Designing a minibinder against bacterial ribosomal protein bS20

How can a small protein grip a largely helical surface whose greasy patches lie among polar and charged groups? That is the problem posed by the bacterial small ribosomal subunit protein bS20. Burying nonpolar side chains can hold two proteins together, but the shapes must match, and polar groups that lose their water need new partners.

The target sequence is: MANHKSAKKRAVQSIKKRNHNKSYMSDVKTHIKKYLASLKVEGENAETGTLFTKVQSLLHKSCQKGLMHRNKASRTISRLAKAAVK

The 94-residue starting binder is: DDEIEKIIRKIKEIAKLNNKEIKKIKKKNKKKKVKKIAKDFEKFLKGIKKYLKSIKRGLKNKKGRKDARELLKYLPIIFLKMTRIYFKALKKAQ

Predicted structure:
Amino acid sequence: MANHKSAKKRAVQSIKKRNHNKSYMSDVKTHIKKYLASLKVEGENAETGTLFTKVQSLLHKSCQKGLMHRNKASRTISRLAKAAVK
Amino acid sequence: DDEIEKIIRKIKEIAKLNNKEIKKIKKKNKKKKVKKIAKDFEKFLKGIKKYLKSIKRGLKNKKGRKDARELLKYLPIIFLKMTRIYFKALKKAQ
């Protein structure tokens, strides 16, 4: 009885955490898309700078949360930086 | 390694000078548009400063130095380009 109730509580908490992490990674992907779109705007786009630093911050935090491998985050940010200067 | 830290120091120095100039502009001009652009520029500079601290912490190992070397091919260009864009927008709004 007690173990069943405790297991049910832990199962609910685990689902809630997984959903939060999916939402966080979706937000990361959304900001990456916004950043890339800002690079395609003709002329000078003031948003590109703050979008770049926001994406870098989100990638850094994803690594702290254990949601992304540090090597993948590093390669991603370098690729995004390269895209801005081509 | 000296090259990486030299670049980081240069970006930090320019960012410091940029912050001083933003303060002068804000003191001199109280227009809503000027305040908005200055706030965004300050937010960008703060984000760059935090990123540079993260890069510097990564220099303690070989992987972090390799990553820094690759990133710093592009980061100074982004930084200077955005600096120019922000000051141009501030000048136009004044």

Every structure here is computed, and every statement about binding comes from a prediction of the interface, not from an experiment. Each variant is made from, and compared with, the best design so far, called the parent. All changes are in the binder, whose second and third helices face the target.

1. What does F44->Y + I48->V + D67->T + L75->V do to the starting design? It scores far below it, and no reliable pose emerges. In the parent, binder F44 lies against target G49 and T53, I48 touches target T53, L75 meets target F52, and D67 hydrogen-bonds to target S74. Adding a hydroxyl to the ring while trimming two aliphatic side chains may spoil this fit, but the changes cannot be judged separately.

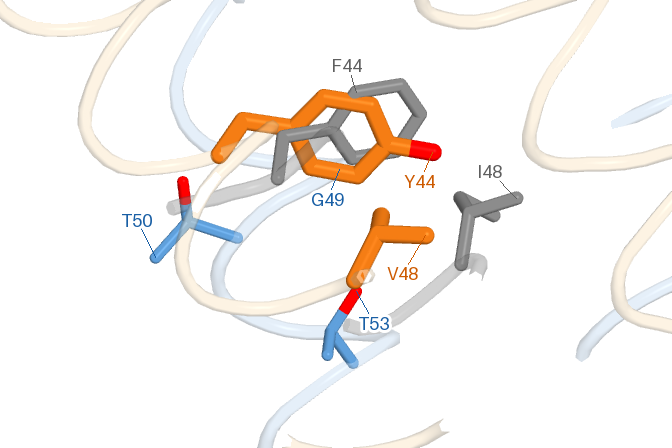
F44->Y and I48->V near target G49, T50 and T53, with old side chains in gray, new ones in orange and target residues in blue. Dashes in these pictures mark polar contacts in a single prediction; the text counts only contacts that most of the models share.

2. How does F44->L + G47->Y fare? The modelled interface deteriorates sharply. The new tyrosine reaches target Q56, S57 and H60, hydrogen-bonding to S57, while L44 meets target F52 instead of G49 and T53. The binder shifts, and its I48 and Y51 lose their hold on target T53 and F52, respectively. The added contacts apparently do not repay the rearrangement.

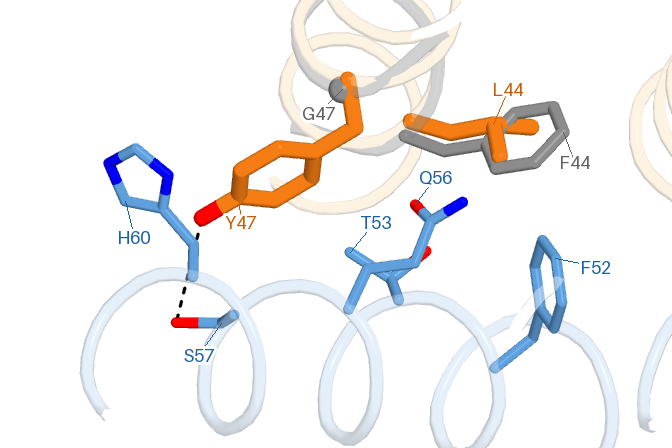
F44->L and G47->Y beside target F52, T53, Q56, S57 and H60, with the parent laid onto the variant's pose.

3. What follows from D40->M + D67->E + L71->R + Y74->R? Predicted binding weakens greatly, leaving no dependable pose. Binder Y74 had covered target A81, K82 and V85, whereas D40 and L71 only grazed the target. Two arginines plausibly suit this stretch poorly, since it offers nonpolar surface and a positive charge of its own.

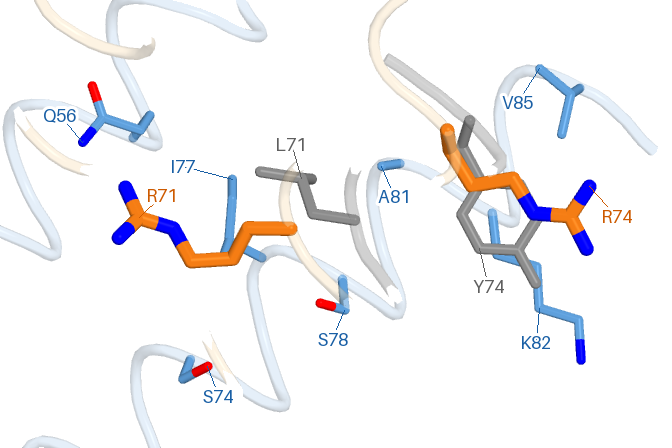
Y74->R and L71->R, laid onto the parent's pose, near target S74, I77, S78, A81, K82 and V85.

4. And F44->N + I48->V + L71->M + K88->R? This variant underperforms badly in silico and cannot be placed with confidence. Arginine keeps the charge with which binder K88 paired with target E44, and methionine remains nonpolar. Suspicion therefore falls more on the smaller side chains at binder positions 44 and 48, which both faced target T53.

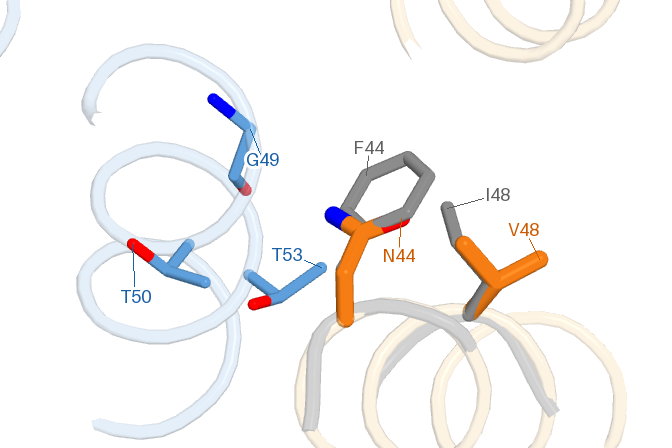
F44->N and I48->V, laid onto the parent's pose, near target G49, T50 and T53.

5. Where does Y51->Q + E70->D + I85->L + Y86->N land? Far below the parent. Binder Q51 still touches target Q56 and I77 but no longer F52. N86 scarcely reaches target A46, where tyrosine both packed and hydrogen-bonded to the backbone. With D70 and L85 keeping similar contacts, the two missing rings are a plausible cause.

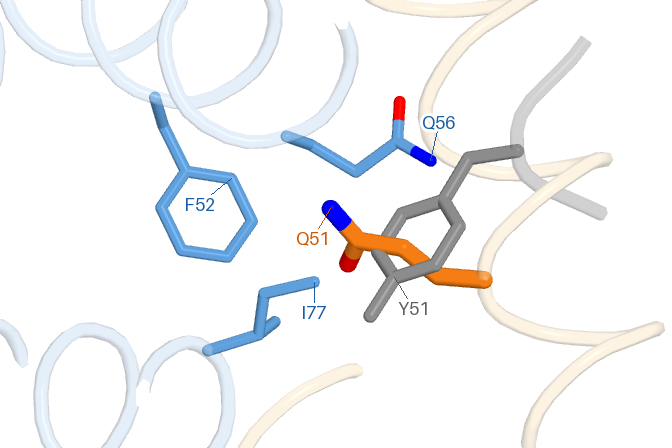
Y51->Q with target F52, Q56 and I77.

6. What is the effect of F44->D + I77->L? It is predicted to diminish binding severely, and no trustworthy pose is found. Binder I77 had rested on target V85, and leucine is a modest substitution. Aspartate is the likelier problem, because a carboxylate over target G49 and T53 would be costly to strip of water.

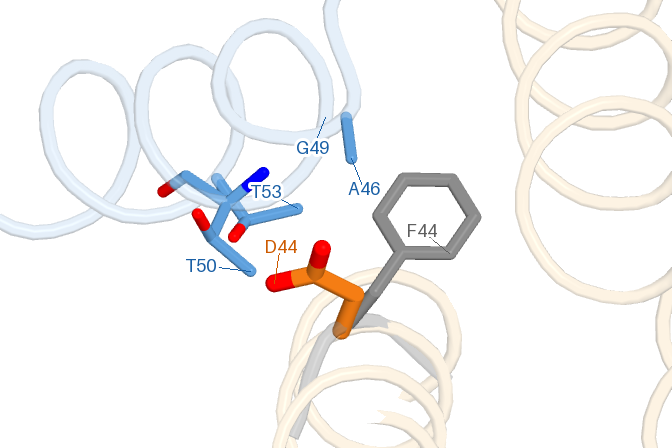
F44->D, laid onto the parent's pose, near target A46, G49, T50 and T53.

7. What happens with K50->F + I78->F? The modelled interface improves, and this variant becomes the parent. Binder F78 meets the same target residues as isoleucine, F52, A81 and A84, and its broader ring may fill that nonpolar patch better. F50 makes no steady contact, though a contribution cannot be excluded. The pose also shifts: binder D40 gains hydrogen bonds to target T50 and T53, while F44 leaves target G49 and T53 for F52.

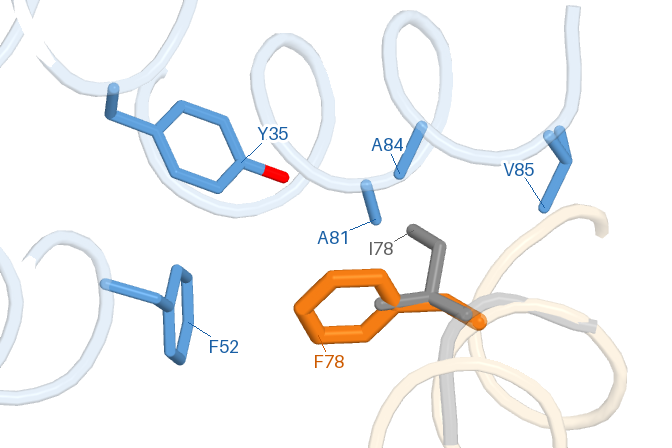
I78->F among target Y35, F52, A81, A84 and V85, with the earlier binder laid onto the variant's pose.

8. How does Y51->W + K81->I compare? It scores below its parent. Tryptophan keeps the hydrogen bond to target Q56 and extends to target A73 and S74. Binder I81 packs against target V85 but cannot make lysine's hydrogen bond to the backbone of target A84. That loss may outweigh the added surface, as may binder M82 slipping off target F52.

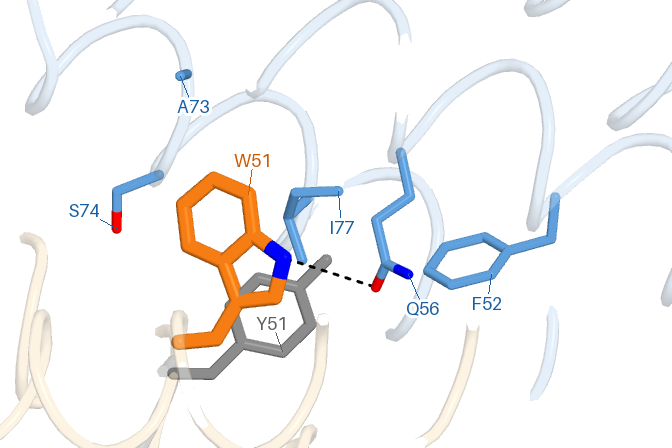
Y51->W with target F52, Q56, A73, S74 and I77.

9. What comes of K43->H + Y74->K + R84->P + Y86->I? Predicted binding drops steeply, with no credible pose. Binder Y74 had again covered target A81, K82 and V85, Y86 had hydrogen-bonded to target G49 and T53, and R84 had formed a salt bridge with target E44. Proline also tends to break a helix, so several explanations compete.

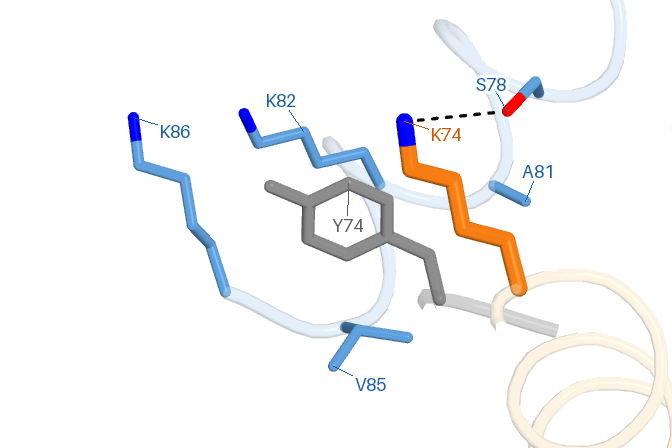
Y74->K near target S78, A81, K82, V85 and K86.

10. How does the interface respond to D67->E + I85->T? It deteriorates in the model. Glutamate preserves the salt bridge that binder D67 now makes with target R75. Threonine, however, gives up isoleucine's packing on target E44 and T48 and only brushes N45, and binder R84 loses its salt bridge to target E44. The damage seems to lie at this end of the helix.

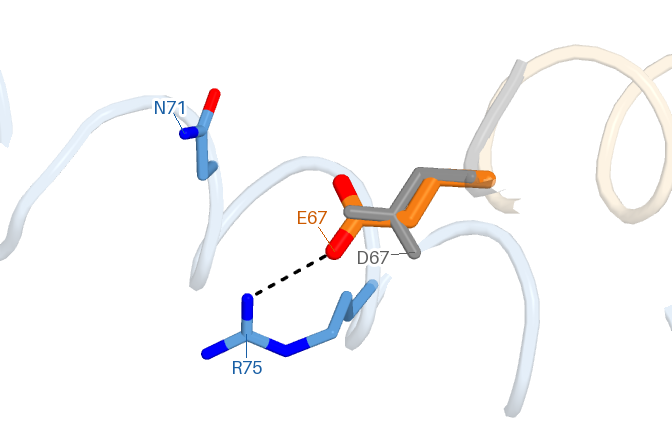
D67->E with target N71 and R75.

11. What about F44->L + E70->Q? The pair is predicted to weaken binding greatly. Leucine still touches target F52, and binder position 70 remains marginal, so the local contacts explain little. Elsewhere, binder K43 and Y51 lose hydrogen bonds to target Q56, suggesting that the phenylalanine may help seat the second helix.

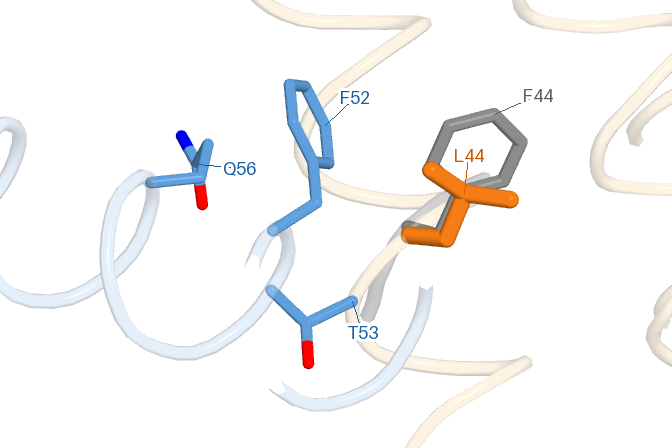
F44->L beside target F52, T53 and Q56.

12. What does K43->N + Y51->I + I77->A + M82->Y bring? It outperforms the parent in silico and takes its place. Binder I51 trades a hydrogen bond to target Q56 for packing on target F52 and Q56. Y82 lies over target T48 and G49, where glycine's lack of a side chain may leave room for a ring. A77 still touches target V85, N43 has little contact, and binder F50 reaches target H60. The overall fit seems better, but no single change can claim the credit.

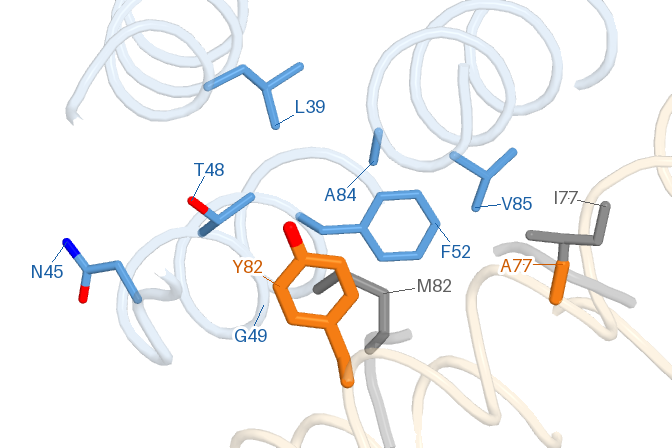
M82->Y and I77->A with target T48, G49, F52, A84 and V85.

13. What is the result of G47->T + L71->M? The variant scores about level with the parent, which is kept. Threonine adds contacts with target F52, T53 and Q56, and methionine packs on target I77 and S78 as leucine did. Binder I51 loses target Q56, however, and Y82 trades target G49 for A84, so gains and losses may cancel.

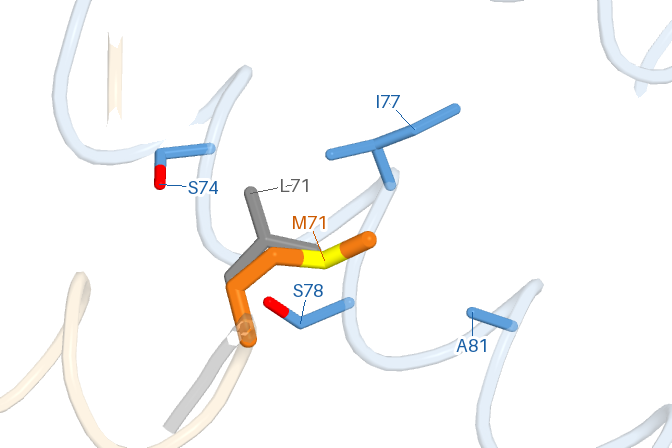
L71->M with target S74, I77, S78 and A81.

14. How does L71->S + Y86->F perform? The modelled interface deteriorates markedly. Serine hydrogen-bonds to target S78 but abandons leucine's packing on target I77 and S78. Without a hydroxyl, binder F86 only rests on target G49, losing the hydrogen bonds to target A46 and T50. The salt bridge from binder D67 to target R75 also disappears, and any of these losses could matter.

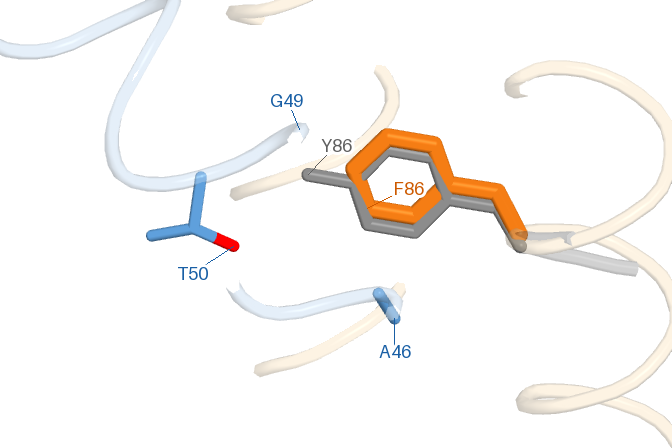
Y86->F near target A46, G49 and T50.

15. What does D1->S + F50->R do? Predicted binding is essentially unchanged, and the parent stays. Binder position 1 has no steady target contact either way. Arginine keeps the packing on target H60 and adds a hydrogen bond to target Q56, so position 50 apparently does not require an aromatic ring.

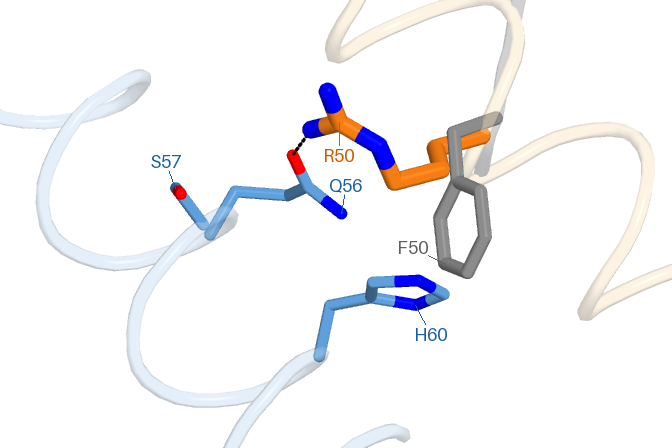
F50->R with target Q56, S57 and H60.

16. Where does F44->L + Y82->H leave the design? It scores far below the parent. Both new side chains lose contact with target G49, although H82 keeps target T48 and a backbone hydrogen bond links L44 to target T53. The salt bridge to target R75 goes too. Smaller residues may cover the surface around the glycine less well.

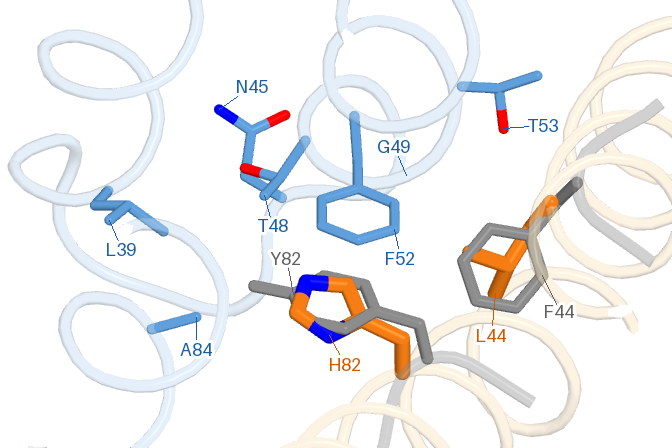
Y82->H and F44->L around target T48, G49, F52 and T53.

17. And I48->W + F50->Q? This combination is predicted to diminish binding. Tryptophan packs against target F52, which isoleucine only skimmed, and glutamine retains target H60. Yet binder D40 leaves target T50, and D67 loses target R75. The bulky indole may nudge the binder enough to undo these more distant contacts.

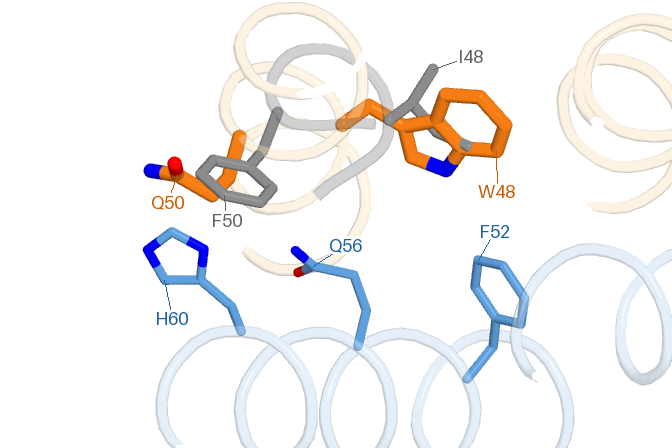
F50->Q and I48->W with target F52, Q56 and H60.

18. What is the outcome of D67->A + I85->L? It underperforms the parent by a wide margin in silico. Alanine cannot form the salt bridge with target R75, while leucine keeps target E44 and A46 but misses N45. The lost charge pair is the more obvious explanation, though leucine's different branching may contribute, as binder Y86 also lifts off target G49.

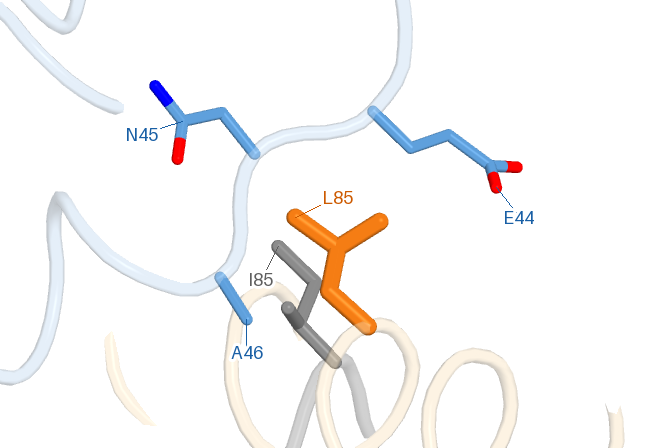
I85->L beside target E44, N45 and A46.

The best design overall is variant 12, which carries K43->N + K50->F + Y51->I + I77->A + I78->F + M82->Y. It scores far above the starting binder, and its interface is predicted with confidence.

Its sequence is: DDEIEKIIRKIKEIAKLNNKEIKKIKKKNKKKKVKKIAKDFENFLKGIKFILKSIKRGLKNKKGRKDARELLKYLPAFFLKYTRIYFKALKKAQ

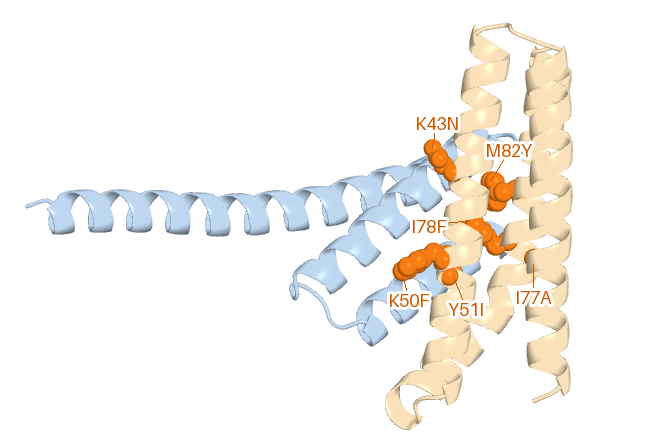
The final complex, with the target in pale blue, the binder in pale orange and side chains that differ from the start as orange spheres.

What, then, does this target want? Because the changes came in groups, the preferences at single positions are inferences. The predictions favor a nonpolar center: binder F78 on target F52, A81 and A84, I51 beside target F52, and leucine or methionine at binder position 71 against target I77. They also favor rings over the target's smallest residues, with binder F44 and Y82 at target G49 and binder Y74 across target A81 and K82.

Around that center, the modelled interface relies on binder I85 against the target loop at E44 and N45, on the hydrogen bonds of binder Y86 to target A46 and T50, and on those at the edges with charged side chains: binder K81 to the backbone of target A84, and the salt bridge from binder D67 to target R75. Binder position 50 appears to accept phenylalanine or arginine, and alanine suffices at 77.

The predictions argue against replacing binder F44, I85 or Y86, putting a positive charge at binder position 74, or removing the acid at 67, since every variant that does so scores lower. Variants with extra bulk at binder positions 47, 48 or 51 also bring no predicted gain, as their new contacts come with losses elsewhere.